# Mutating a minibinder against a Desulfatitalea UspA domain

The target is a UspA domain-containing protein from Desulfatitalea, and the sequence used here may be just one domain of it.

Target sequence: MKIMVGYDGSEMAHRALLVAQKRAKSMQAELHIFTAAGAGKLDSPQNNRLQEGLKDSEMLCKACNIACKLEMSNQELSVAEDIVRYASANQMDEIVIGLRRRSQLGKLLFGSTSRQVILDATCPVLCIK

Starting minibinder, 63 residues: SEEEEEEEEERSIFVVYVWKTKNGYAVLTFKDFNGPNSTELTVSLEEALDVILEFFEENDEEQ

This is the structural model for those sequences.
Amino acid sequence: MKIMVGYDGSEMAHRALLVAQKRAKSMQAELHIFTAAGAGKLDSPQNNRLQEGLKDSEMLCKACNIACKLEMSNQELSVAEDIVRYASANQMDEIVIGLRRRSQLGKLLFGSTSRQVILDATCPVLCIK
Amino acid sequence: SEEEEEEEEERSIFVVYVWKTKNGYAVLTFKDFNGPNSTELTVSLEEALDVILEFFEENDEEQ
Repeated sequence: MKIMVGYDGSEMAHRALLVAQKRAKSMQAELHIFTAAGAGKLDSPQNNRLQEGLKDSEMLCKACNIACKLEMSNQELSVAEDIVRYASANQMDEIVIGLRRRSQLGKLLFGSTSRQVILDATCPVLCIK
Repeated sequence: SEEEEEEEEERSIFVVYVWKTKNGYAVLTFKDFNGPNSTELTVSLEEALDVILEFFEENDEEQ
């Protein structure tokens, strides 16, 4: 079984990553942590946070004996198109996405990327809060 | 210290599966550790998204 999660260093993506790791451990699945093109610009503070989060997730996967692949994309596609393309090309069984809040106590909502992934994905999408 | 344990946040693993069907979308909600809480079939993406958001809001007791 192969589980994919998109990771851009955001709080939503981090929560999704943690759920995906728990699922991968429970199901003995291979976890693909996927970062779309442009998210890893080298000199941005966002890139530094992204790289640290990826390192932490790799360490957690090793500690829990989760088969894990970190994938960074250089495609000139929208984030949603890139996620769907990767999931199809690698025969992912599940894509994990997170909902976000407008504020700490605000309503939950789907971002444009998450909506497009659900619209276009060829496998089930697991939504988490 | 940090025994805030986790006895109830594993039950707060509220999750939803969604996928396309021939006639729309299937939405499976999970509320606890026993099989699916509900299964909904919708026609449009917006209906599926509304089902998902309502599920999480109804079960969102954490602040």

The site centres on the target's V125–I128 strand. On one side lie the hydrophobic L99, L108, L109, F110, I118 and L119, bordered by the basic R101, R115 and K129. On the other are E94 and a helix carrying V19, K22 and R23. The binder pairs its first strand with the target's strand through V16 and V18, and lays its second helix across the hydrophobic patch.

Structures and outcomes alike are computed, and no binding has been measured. Each variant is made from, and compared with, the best design so far.

## 1. F56M and E57R

This pair is predicted to destabilize the complex severely, and no reliable pose emerges. Binder F56 ordinarily sits against target L99, L108 and C127–K129, while E57 only grazes K107 and L108. Methionine may fill the ring's space poorly, and arginine brings positive charge near K107, but the effects cannot be separated.

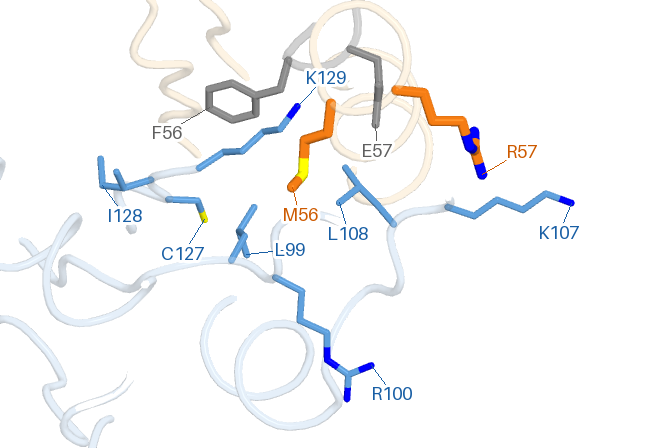
F56M and E57R near target L99, K107, L108 and K129, with old side chains gray, new ones orange and target residues blue. These views use one predicted model apiece and draw its polar contacts as dashes; the text follows the consensus of the predictions, so the two can differ.

## 2. V16A and D60P

Together these are predicted to be neutral. Alanine keeps the backbone hydrogen bond to target C127. Proline, late in the binder's second helix, gives up the salt bridges to target R101 and K129, while binder F33 gains contact with R23 and L126. The salt bridges seem dispensable, unless that packing compensates.

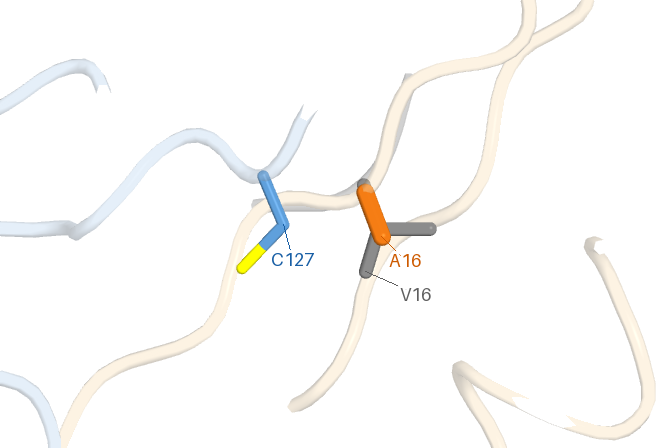
V16A beside target C127.

## 3. V18A and L45Y

The variant is expected to be a far weaker binder, with no dependable placement on the target. Binder V18 normally packs against target I118 and V125, and L45 against I118 and L119. Shrinking one while making the other larger and more polar may spoil their shared hydrophobic cluster.

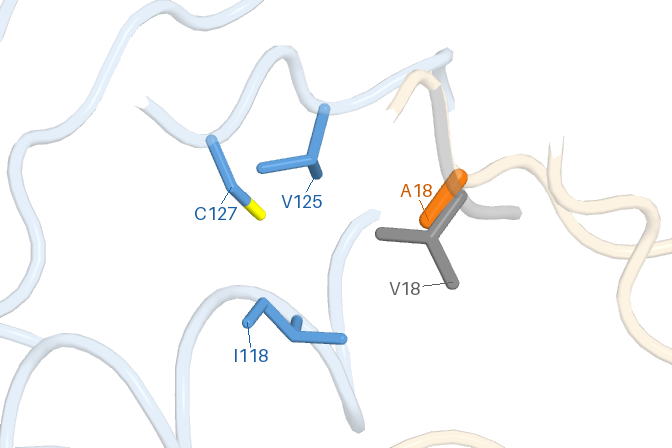
V18A near target I118, V125 and C127.

## 4. F14P and Y25W

These mutations are predicted to stabilize the complex, and both are carried forward. In the loop before the binder's first strand, proline rests against target K129, which phenylalanine only skimmed. On the second strand, tryptophan covers target I118 and L119, which tyrosine hardly reached, although binder L45 loses I118. Binder F33 also meets target K22. A stiffer loop and broader hydrophobic cover could each contribute.

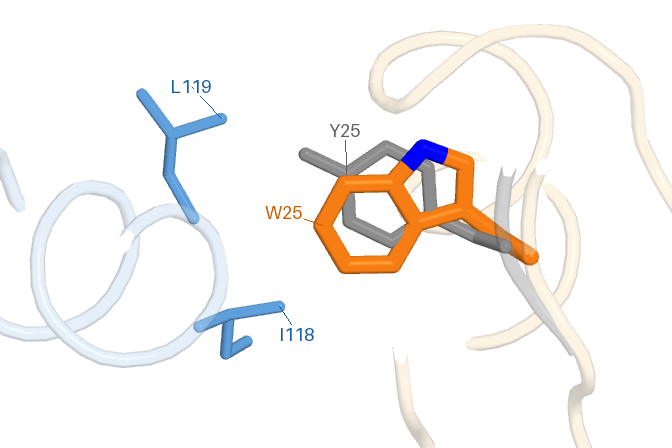
Y25W beside target I118 and L119.

## 5. V15L, V16A and Y17Q

Three mutations in the binder's first strand are predicted to be neutral overall. L15 touches target L126 and I128 as valine did, and A16 retains its backbone bond. Q17 keeps the hydrogen bond to target E94 and the contact with P124, but loses the ring's packing on E94 and L126.

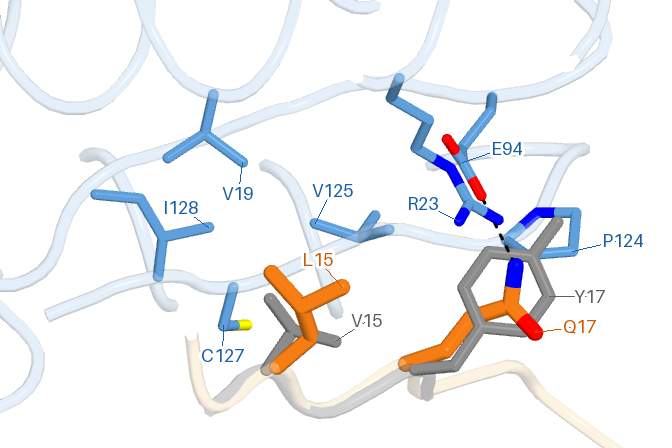
Y17Q and V15L near target V19, R23, E94, P124 and I128.

## 6. Y17Q

On its own, Y17Q is predicted to be beneficial, and it joins the best design so far. Glutamine again holds target E94 and P124 while shedding other packing, so the contacts do not explain the gain. Perhaps a slim side chain suits this partly polar spot better than a ring.

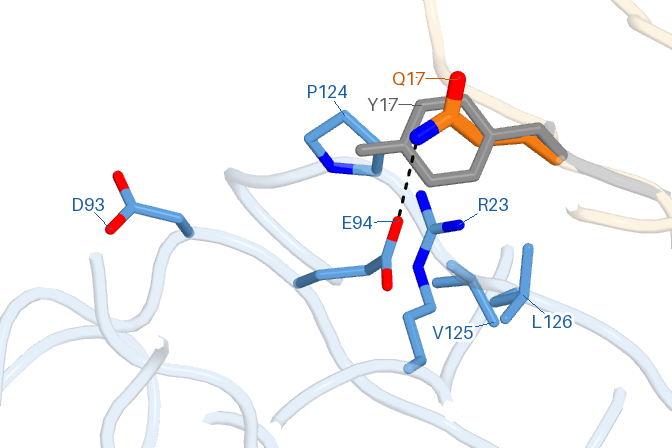
Y17Q among target R23, E94, P124 and L126.

## 7. L45F

L45F is predicted to be neutral. From the binder's second helix, leucine touches only target L119, whereas phenylalanine also reaches R115 and I118. Binder N34 gains a hydrogen bond to target S26 too, yet the extra contacts bring no clear advantage.

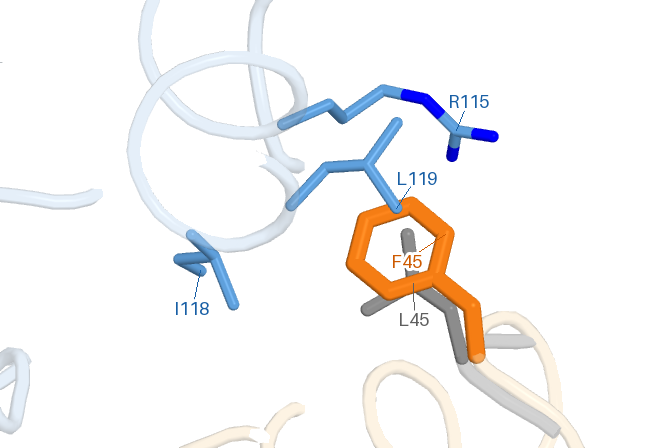
L45F beside target R115, I118 and L119.

## 8. V16A

Trimming V16 to alanine leaves predicted stability essentially unchanged. The hydrogen bond to target C127 survives, as it requires only the backbone, although binder V18 loses its packing on target V125.

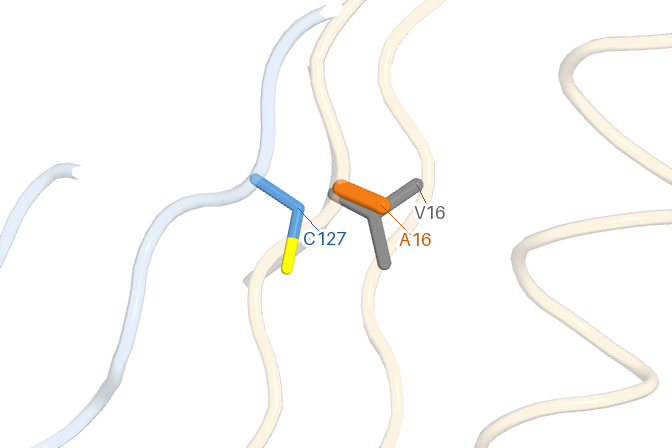
V16A next to target C127.

## 9. V16A and N34D

This combination is also predicted to be neutral, with A16 behaving as it does alone. Binder loop residue 34 merely brushes target S26 as either asparagine or aspartate, so the added charge probably has little to act on.

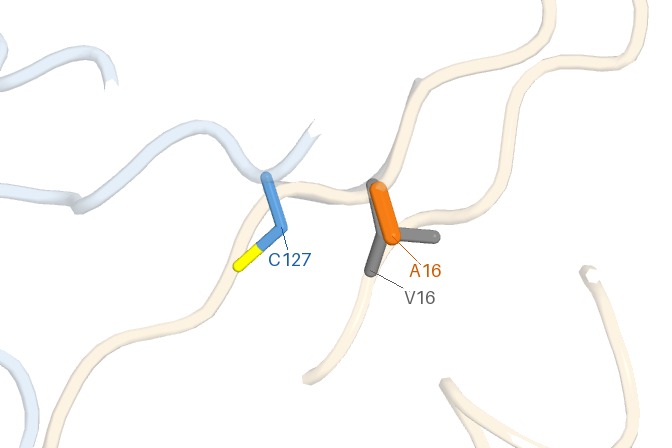
V16A and the nearby target C127.

## 10. Q17L and V18I

The variant is expected to be neither a stronger nor a weaker binder. L17 trades the hydrogen bond to target E94 for packing on E94 and L126. I18 preserves valine's contacts with I118 and V125, backbone bond included, suggesting room for one more carbon on a β-branched side chain.

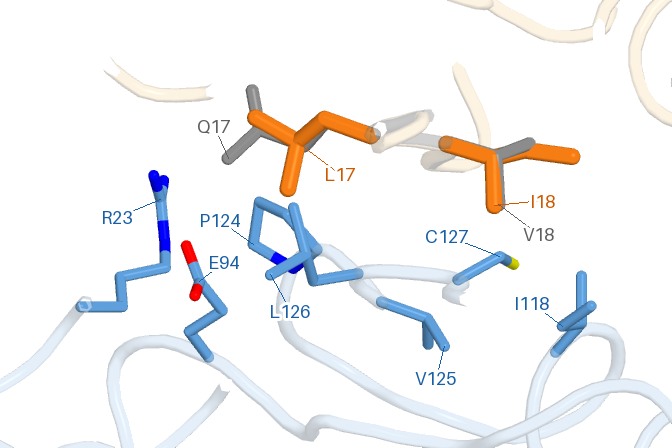
Q17L and V18I near target E94, I118, P124, V125 and L126.

## 11. Q17F, L45M and E57D

This set is predicted to be deleterious. F17 lies against target R23, E94 and L126 but loses the E94 hydrogen bond and the P124 contact. M45 adds contact with R115, D57 stays peripheral, and binder I13 loses target K22. An unfavorable ring at 17 would agree with variant 6, though the cause is not isolated.

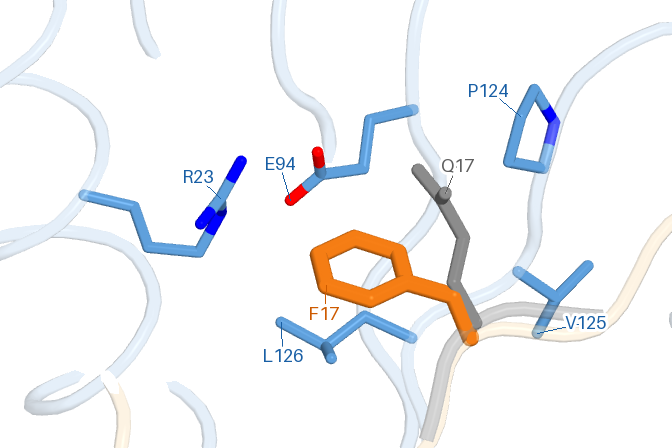
Q17F among target R23, E94, P124 and L126.

## 12. T21I

The predicted effect of T21I is neutral. Neither side chain in this binder loop makes lasting contact with the target, so the added hydrophobic surface has no partner. The N34 hydrogen bond to target S26 reappears, again without evident benefit.

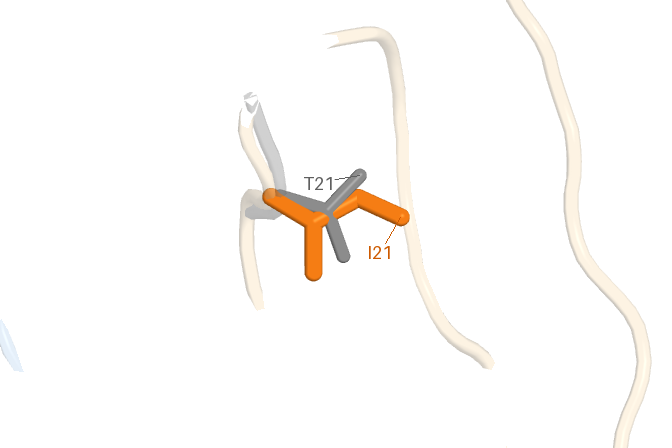
T21I, with no target residue close enough to draw.

## 13. V18F and L53Y

These two aromatics are predicted to destabilize the complex sharply. F18 keeps its backbone bond and target I118, but its packing shifts from V125 to C127. On the binder's helix, Y53 touches K107 instead of target L108, L109 and F110, the patch that leucine covered. Either ring may be too bulky for its place.

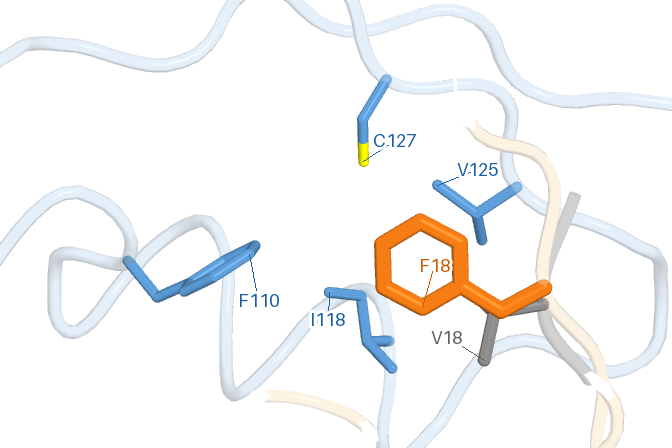
V18F among target F110, I118, V125 and C127.

## 14. E6V, I13V and V16A

Taken together, the three are predicted to be neutral. Position 6, in the binder's first helix, has no steady contact either way, and A16 keeps its backbone bond. The shorter V13 retains target V19 but loses K22, which forms a salt bridge with binder E10 and may thereby offset the loss.

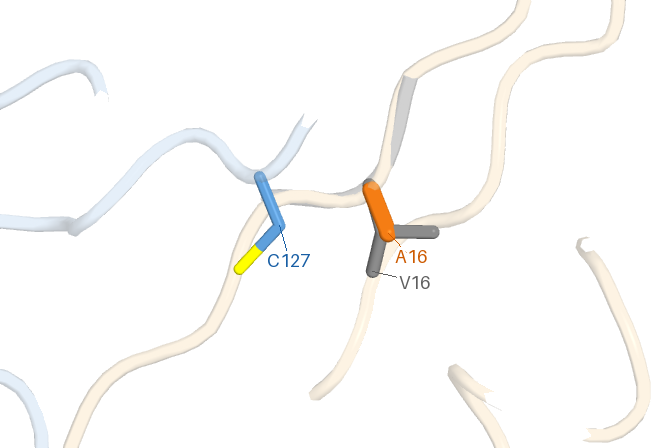
V16A alongside target C127.

## 15. D60E

Lengthening this acidic side chain makes no appreciable difference to predicted binding. Glutamate keeps the salt bridge to target R101 and still leans on K129, but loses the K129 salt bridge. As in variant 2, precise charge pairing here seems unimportant.

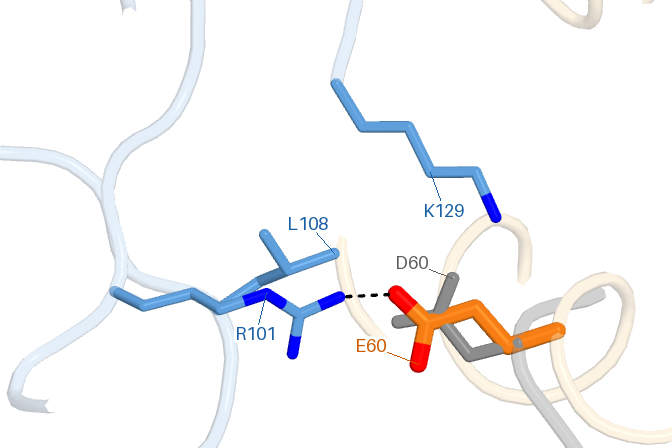
D60E near target R101, L108 and K129.

## 16. E9F, F33M and L45F

This variant is expected to be a stronger binder and becomes the best design so far. In a binder loop, flexible M33 spreads over target V19, K22 and R23, where phenylalanine touched only K22. F45 again spans R115, I118 and L119, while position 9 makes no steady contact before or after. Since L45F alone was neutral, M33 is a plausible source of the gain, but F9 or a combined effect cannot be excluded.

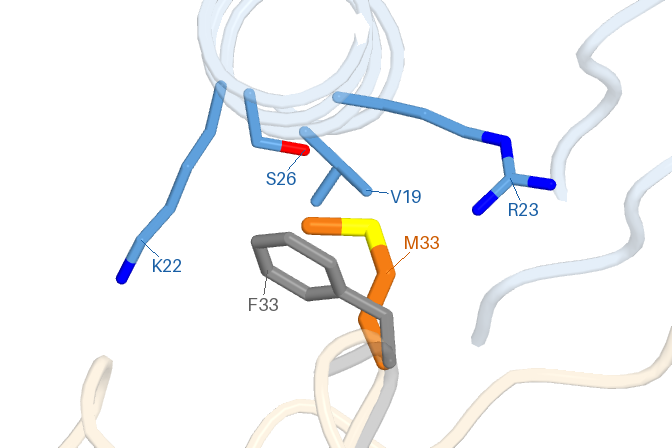
F33M beside target V19, K22, R23 and S26.

## 17. V16F, L53E and F56Y

The trio is predicted to be strongly deleterious. F16 keeps its backbone bond, but E53 holds only target F110, losing L108 and L109. Y56 touches L109 and K129, having lost L99, L108, C127 and I128, and binder V18, M33 and I52 also shed contacts. A carboxylate and a hydroxyl are probably costly on this nonpolar surface, though the bulk of F16 could contribute.

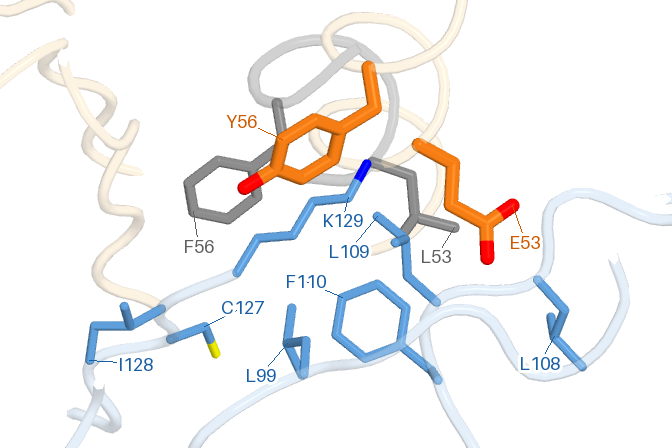
F56Y and L53E near target L99, L108, L109, F110 and K129.

## The best design and what the target wants

Variant 16 is the best overall, carrying E9F, F14P, Y17Q, Y25W, F33M and L45F. Its interface is modelled with confidence, and it is expected to be a much stronger binder than the start.

Final sequence: SEEEEEEEFERSIPVVQVWKTKNGWAVLTFKDMNGPNSTELTVSFEEALDVILEFFEENDEEQ

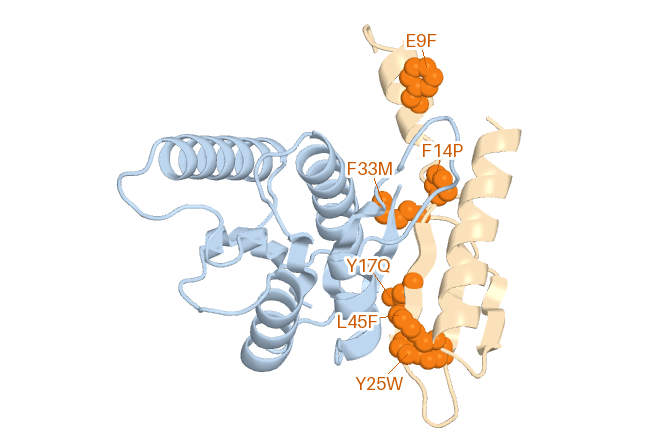
The final complex, with the target pale blue, the binder pale orange and side chains that differ from the start as orange spheres.

The predictions favor a binder strand whose positions 16 and 18 pair, backbone to backbone, with target C127 and V125. Valine or alanine serves at 16, and valine or isoleucine at 18. At 17, glutamine reaching target E94 is preferred to tyrosine, and leucine appears tolerable.

They also favor a hydrophobic helix face, with binder L49, I52, L53 and F56 covering the patch around target L99, L108–F110 and C127, and E46 pairing with R115. Around this core, the best model places W25 and F45 over target I118 and L119, M33 against the V19–R23 helix, and proline at 14, although none is shown to help alone. The charge at binder position 60 appears negotiable.

What to avoid is disturbing the core. Every large predicted loss involves changing binder L53 or F56, or replacing V18 with something much smaller or larger. Those mutations always came with others, but the safest reading is to keep these three positions nonpolar and close to their starting shapes.